Editing a helical minibinder against a bacterial ferredoxin

The surface covered by this binder was a stretch of beta sheet and its neighbouring loops, where aromatic side chains lay among polar ones. It belonged to a 2Fe-2S ferredoxin from Neisseriaceae, and the binder was a helical protein of 72 residues. All structures and binding outcomes described here were predicted by a model, and none was measured.

Target sequence: MSYFQRHLFICTNARRDPCKQSCNDNGEADAAVDFIKGNAKKMDLIGPGKLRISSTSCLGRCESGPVMVIYPEARWYTYVDEEDLQEILEQDLAGGKAVNRLLVDQPENG

Starting binder: GSERERLRAKVEELRDIYRNMRADGMSGEDVLDMLAYVVSLYDEEVARRVREAARRDPERAFEIALEFANRL

Folding the sequences together gives this model.
């Protein structure tokens, strides 16, 4: 028996790194976690066989931050406000469709 | 082909995320769970090996997943 399962990893790293920028320098990633978890729960998206949401340390993309990633699709997003977060939640996490305007479009450095 | 490359890229990305979390003192257990799930979409027997390795030696779990991806 196969069930769809998706995992959203949200970077909440506050800077410990000399690089200066992190996803959570002013608590904005913590607020994003609260917003997404609260609204995903209201939409009945959370639970076994559904969506899981985890806060993480640095995801390795500070220059594009704040960032999050959805697995198993490996889709990376950035965001600035609750409108962005709600769109990701409704279109991708609930609807399975990428939100192209918010996709991180940055090549990985070797 | 393209399935091999897609799976390998996901495994390598998860490994990088795992290593960053460990360097910051986090367990990374959620990443190991997703590694096993990603592998299970292709082969349940390999996914069981990944889960077993993850309990004792997480780096070995990533090695098993990469070896599997390379055989696709």
């Amino acid at each position: 028996m196969s069930y769809f399962q998706r995992h959203l990893f949200i970077c909440t790293n506050a800077r410990r790194d000399p690089c200066k920028q992190s996803c959570n320098d002013n608590g904005e990633a913590d607020a994003a976690v609260d917003f997404i978890k609260g609204n995903a729960k209201k939409m009945d998206l959370i639970g076994p066989g559904k969506l899981r949401i985890s806060s993480t340390s640095c995801l390795g993309r500070c220059e594009s931050g704040p960032v999050m990633v959805i697995y198993p699709e490996a889709r990376w997003y950035t965001y600035v406000d609750e409108e962005d977060l709600q769109e990701i939640l409704e279109q991708d996490l609930a609807g399975g469709k990428a939100v192209n305007r918010l996709l991180v479009d940055q090549p990985e450095n070797g | 082909g393209s399935e091999r490359e897609r799976l390998r890229a996901k495994v390598e990305e998860l490994r990088d995320i795992y290593r960053n979390m460990r360097a910051d003192g986090m367990s990374g257990e959620d990443v190991l769970d997703m590694l096993a799930y990603v592998v299970s979409l292709y082969d349940e027997e390999v996914a069981r090996r990944v889960r077993e390795a993850a309990r004792r030696d997480p780096e070995r779990a990533f090695e098993i997943a990469l070896e599997f991806a390379n055989r696709l």

At the start, the binder's first helix ran from target Y71 and W76 to the loop carrying S57 and L59. Its second helix lay across target H7, F9 and P72. Each step applied a pair of edits to the parent sequence, meaning the best design so far, which was replaced only when a variant ranked better.

1. M21N and V38F were predicted to weaken binding greatly, and neither was kept. In the first helix, M21 had rested on target T56, with a backbone hydrogen bond to S57, while V38 in the second helix had touched target P72. The variant could not be placed reliably, so lost nonpolar packing and crowding by the new ring were only possible explanations.

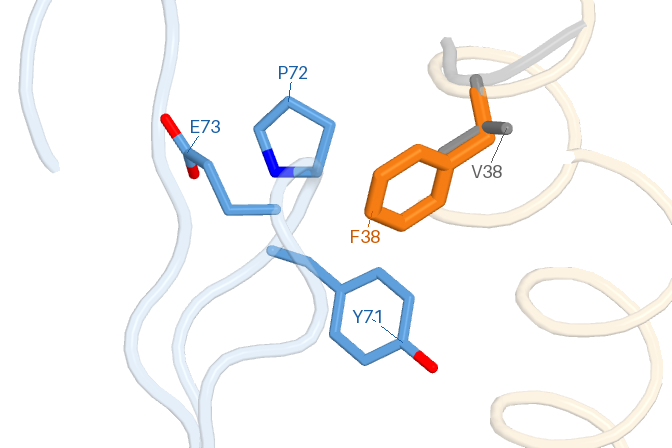
V38F near target Y71, P72 and E73, with the variant laid onto the parent's pose, the old side chain gray, the new one orange and target residues blue. The close-ups each come from a single predicted structure, whose polar contacts are dashed; the discussion ignores those that don't recur across predictions.

2. K10G and N20Q, both in the first helix, ranked worse and were dropped. K10 had lain against target Y71 and A74 and hydrogen-bonded to the backbone of P72, whereas N20 had only grazed the target loop from S57 to G60. No dependable pose emerged, but glycine has no side chain to replace lysine's and tends to destabilize helices.

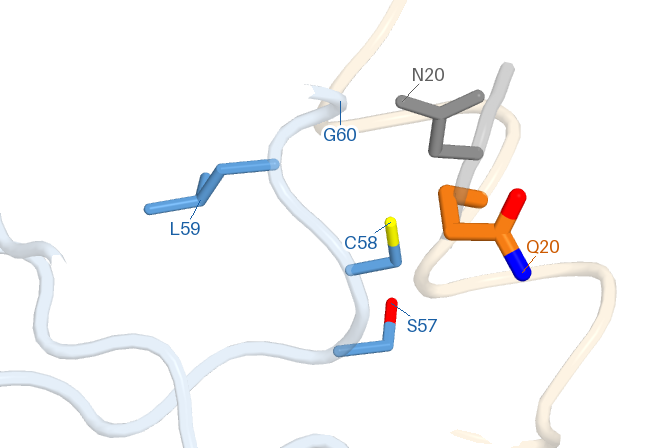
N20Q beside target S57, C58, L59 and G60.

3. With D30E and Y37T in the second helix, predicted binding was improved, and both entered the parent sequence. The longer E30 kept the contact with target H7 and the hydrogen bond to S54, and added packing against S54. Y37 had bonded to the backbone of target Y3 and touched Q5 and P72, while T37 merely brushed target S2 and F4. Binder M34 also reached target R6. Either glutamate's reach or the removal of a bulky ring may have helped.

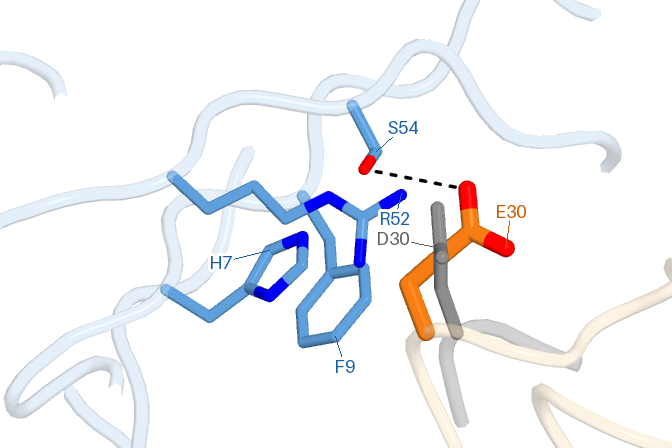
D30E among target H7, F9, R52 and S54.

4. E30D and M34W were predicted to impair binding, so the parent sequence stood. D30 formed a salt bridge with target R52. In the middle of the second helix, W34 kept methionine's partners, added target F4, Q5 and F9, and hydrogen-bonded to H7. However, binder K10 lost its packing on target Y71, and binder V38 and L41 left target P72. The large indole may have gained its contacts by propping its neighbours away.

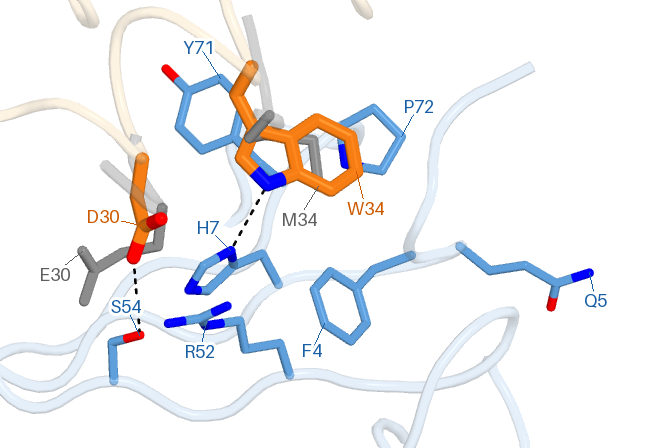
M34W and E30D with target F4, Q5, H7, R52, S54, Y71 and P72.

5. K10L and M34I ranked far worse and were discarded. Leucine could not supply lysine's hydrogen bond to the backbone of target P72, and branched isoleucine may have fitted poorly where flexible M34 had met target R6, H7, Y71 and P72. Without a trustworthy pose, neither idea could be checked.

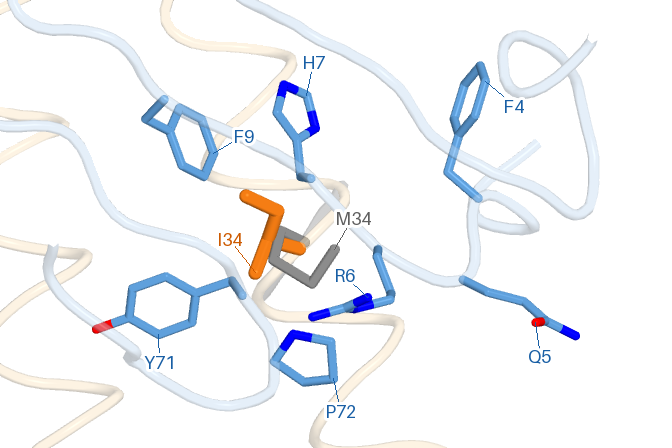
M34I laid onto the parent's pose, near target H7, F9, Y71 and P72.

6. K10L, now paired with M26E, was predicted to be harmful, and the pair was set aside. L10 still touched target Y71 and A74 but lacked the bond to P72. In the loop between the binder's first two helices, M26 had covered target T56 and S57, whereas E26 found no lasting partner. Binder M21 also lost its backbone bond to target S57. The charged glutamate may have preferred water, though either edit could have been responsible.

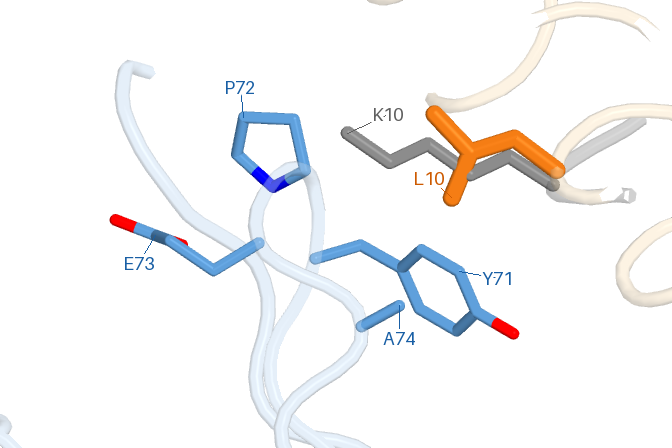
K10L beside target Y71, P72, E73 and A74.

7. N20R and V31I were predicted to strengthen binding, and both were carried forward. N20, which by then hydrogen-bonded with target S57 and C58, gave way to an arginine lying against L59 and G60 of the same loop. In the second helix, I31 kept valine's contact with target F9. Binder I17 gained target W76, and binder D24 bonded to target S57, although binder M21 lost its bond there. Closer packing by the larger side chains plausibly outweighed the lost bonds.

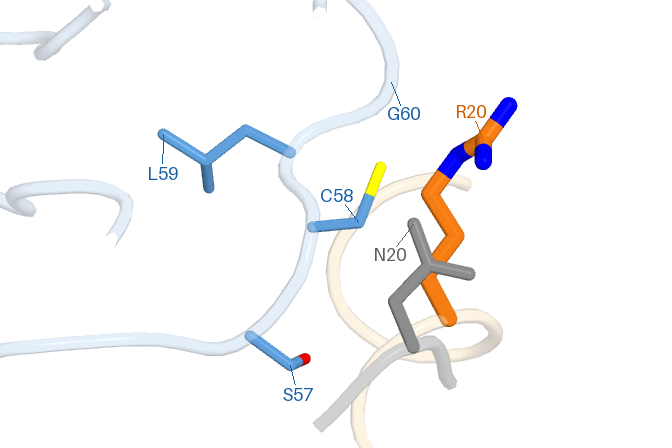
N20R beside target S57, C58, L59 and G60.

8. L14M and M34A ranked far better and became part of the parent sequence. In the first helix, M14 touched target Y71 as leucine had. A34 sat against target H7 and F9, giving up methionine's reach to Y71 and P72. Around it, binder I17 and I31 gained target Y71 and binder M21 gained target F9, while binder E30 lost its H7 contact and S54 bond on the target. The small alanine may have let both helices settle onto the aromatic patch, but its share could not be separated from that of M14.

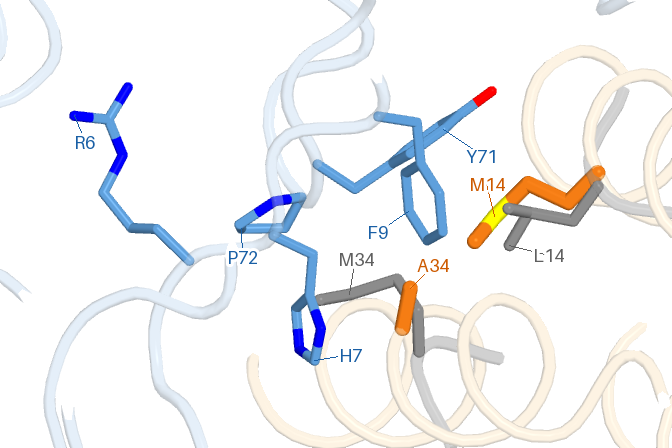
M34A and L14M with target R6, H7, F9, Y71 and P72.

9. After V38W and R51Q, predicted binding was sharply reduced, and both were dropped. V38 had fitted against target Y71 and P72, but tryptophan touched only P72. Binder K10 also lost target Y71, and binder T37 lost a hydrogen bond it had acquired with target H7. R51, in the third helix, had scarcely reached target Y3, so excess bulk at position 38 seemed the likelier cause.

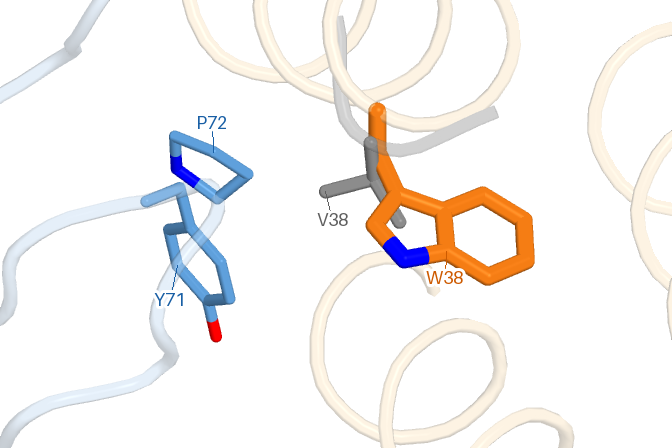
V38W next to target Y71 and P72.

10. E13A and D33G were predicted to be very harmful and were not kept. E13, in the first helix, had hydrogen-bonded to target Y71 and W76, and D33, in the second, had formed a salt bridge with target R52. Neither replacement held a stable contact, and the binder shifted on the surface. These directional polar bonds may have helped to keep the helices aligned.

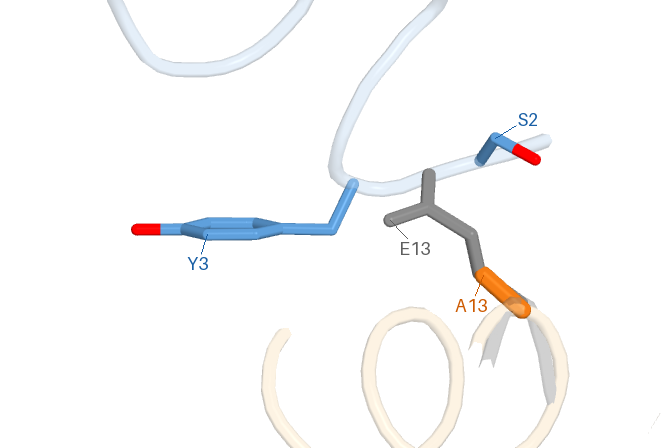
E13A with the old binder laid onto the new pose, showing target S2 and Y3.

11. M14W and D33H ranked much worse, leaving the parent sequence as it was. The model gave no convincing placement for this variant. Tryptophan may have been too large for the space where M14 met target Y71, and histidine lacked the negative charge that had paired D33 with target R52.

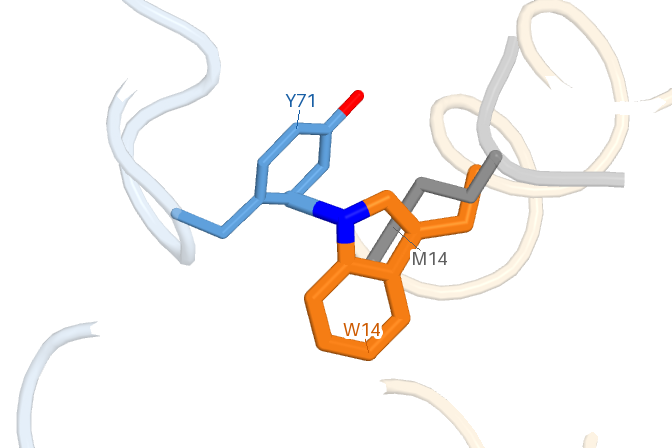
M14W next to target Y71.

12. With D24S and L41M, predicted binding was essentially unchanged, and the parent sequence was retained. At the end of the first helix, S24 preserved the hydrogen bond to target S57, though not aspartate's packing. In the second helix, M41 took over leucine's contact with target P72. Both positions appeared to tolerate a substitute that did a similar job.

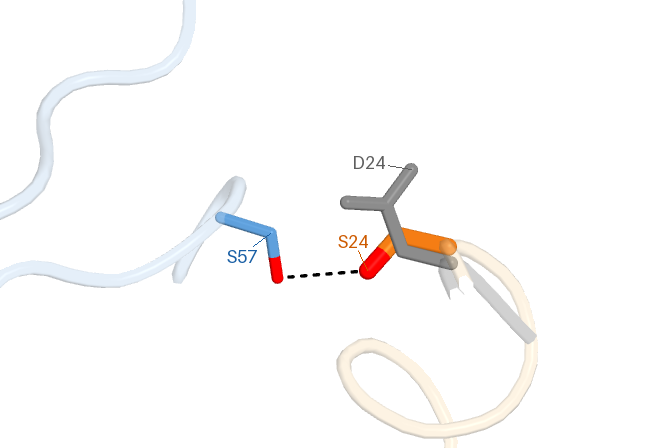
D24S next to target S57.

13. R20E and R48V were predicted to impair binding severely and were discarded. Position 48, in the third helix, had no regular target contact before or after. E20 traded arginine's packing on target G60 for a salt bridge with target R16, and binder E30 gained bonds to target R52 and S54, while binder K10 lost target Y71. These mixed changes did not readily explain so large a drop.

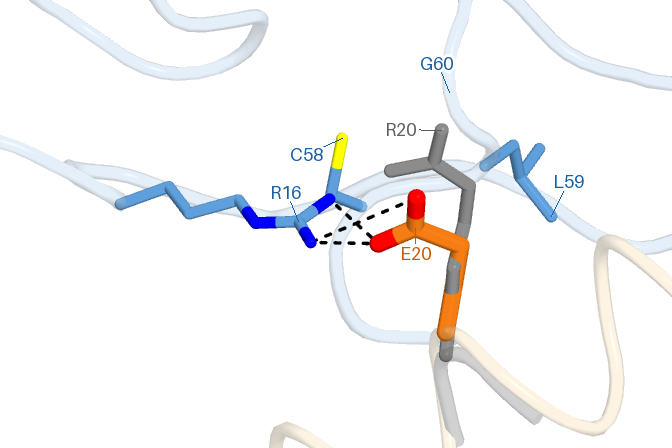
R20E among target R16, C58, L59 and G60.

14. K10H and V38K ranked far worse, and neither was adopted. Both original residues had contacted target Y71 and P72, and the variant's placement was uncertain. Histidine may have been too short to reproduce lysine's bond to the target backbone, while K38 would have brought a charge into a nonpolar contact.

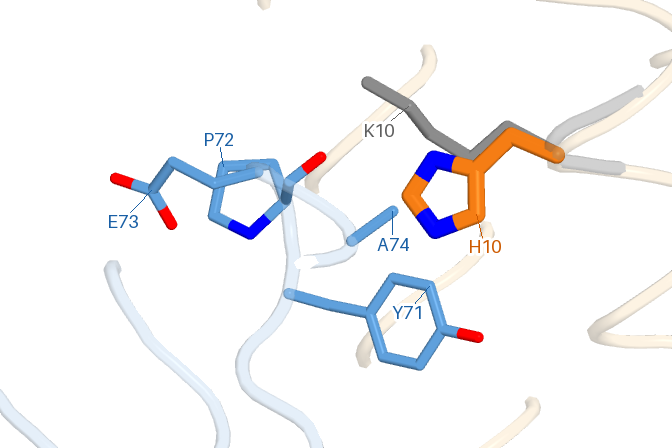
K10H laid onto the parent's pose, beside target Y71, P72, E73 and A74.

15. T37F and R48K were predicted to weaken binding markedly and were rejected. In the parent sequence, T37 hydrogen-bonded to target H7 and the backbone of F4. Phenylalanine touched target S2, Q5 and P72 but had no hydroxyl for those bonds, and binder V38 lost target Y71. Since position 48 stayed out of contact, the ring at position 37 was the more probable cause.

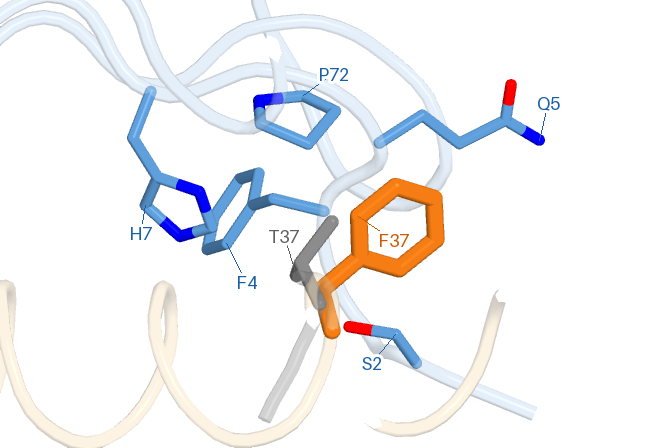
T37F among target S2, F4, Q5, H7 and P72.

16. E13N and I31V left predicted binding greatly reduced, so both were dropped. N13 only skimmed target Y71, losing glutamate's bonds to Y71 and W76. V31 kept target F9 but no longer reached Y71, and binder M21 lost target F9. Each edit shortened a side chain, suggesting that reach mattered even where the chemistry stayed broadly similar.

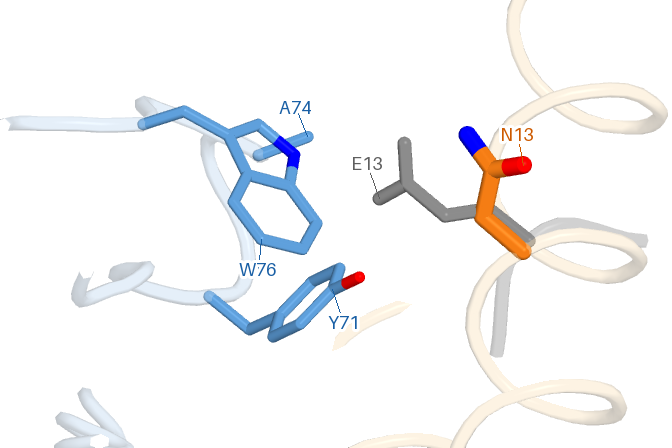
E13N near target Y71, A74 and W76.

17. R20L and A34E were predicted to be highly harmful and were not carried forward. R20 had rested on target G60, and A34 on target H7 and F9. With no reliable pose the cause remained open, but glutamate would have put both bulk and charge into a seemingly tight space.

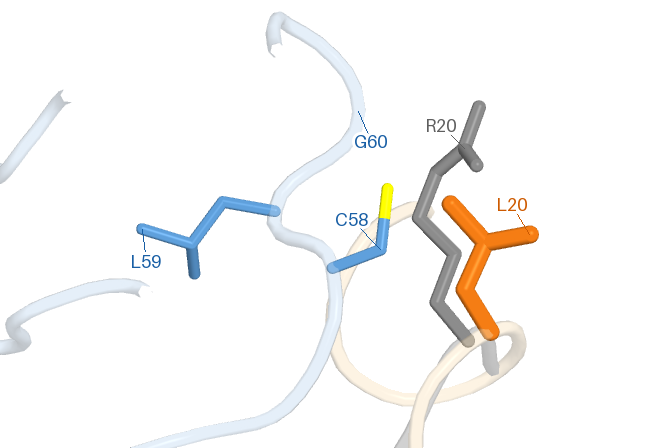
R20L laid onto the parent's pose, beside target C58, L59 and G60.

The best design was the one from step 8, which ranked far better than the start. It carried L14M, N20R, D30E, V31I, M34A and Y37T.

Final binder: GSERERLRAKVEEMRDIYRRMRADGMSGEEILDALATVVSLYDEEVARRVREAARRDPERAFEIALEFANRL

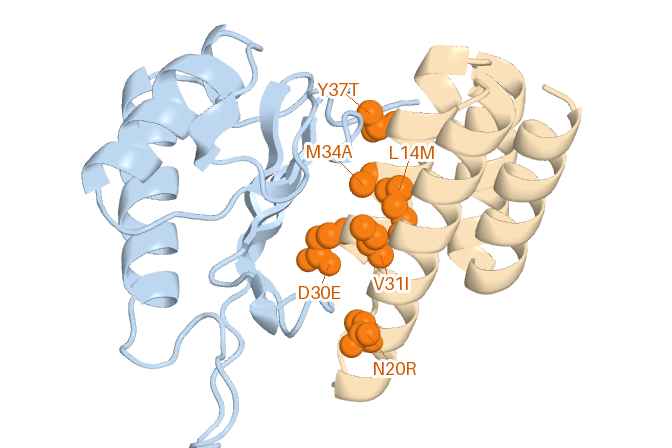
The whole final complex, with the target pale blue, the binder pale orange and side chains that differ from the start as orange spheres.

Because edits came in pairs, the preferences of single positions remained inferences. The predictions favored a nonpolar core over target F9 and Y71, built from binder M14, I17, M21, I31 and V38, with a small alanine at position 34. Around that core, they favored polar side chains with suitable reach: K10 for the backbone of target P72, E13 for target Y71 and W76, D33 for target R52, and T37 for target H7 and the F4 backbone. Binder R20 and M26 covered the target stretch from T56 to G60, while positions 24 and 41 accepted serine and methionine.

The predictions went against variants with large aromatic rings at binder positions 14, 34, 37 or 38, with new charges at 26, 34 or 38, or with replacements for K10, E13, R20 or D33. Overall, they favored side chains that let both helices lie close to the target while keeping the surrounding polar bonds intact.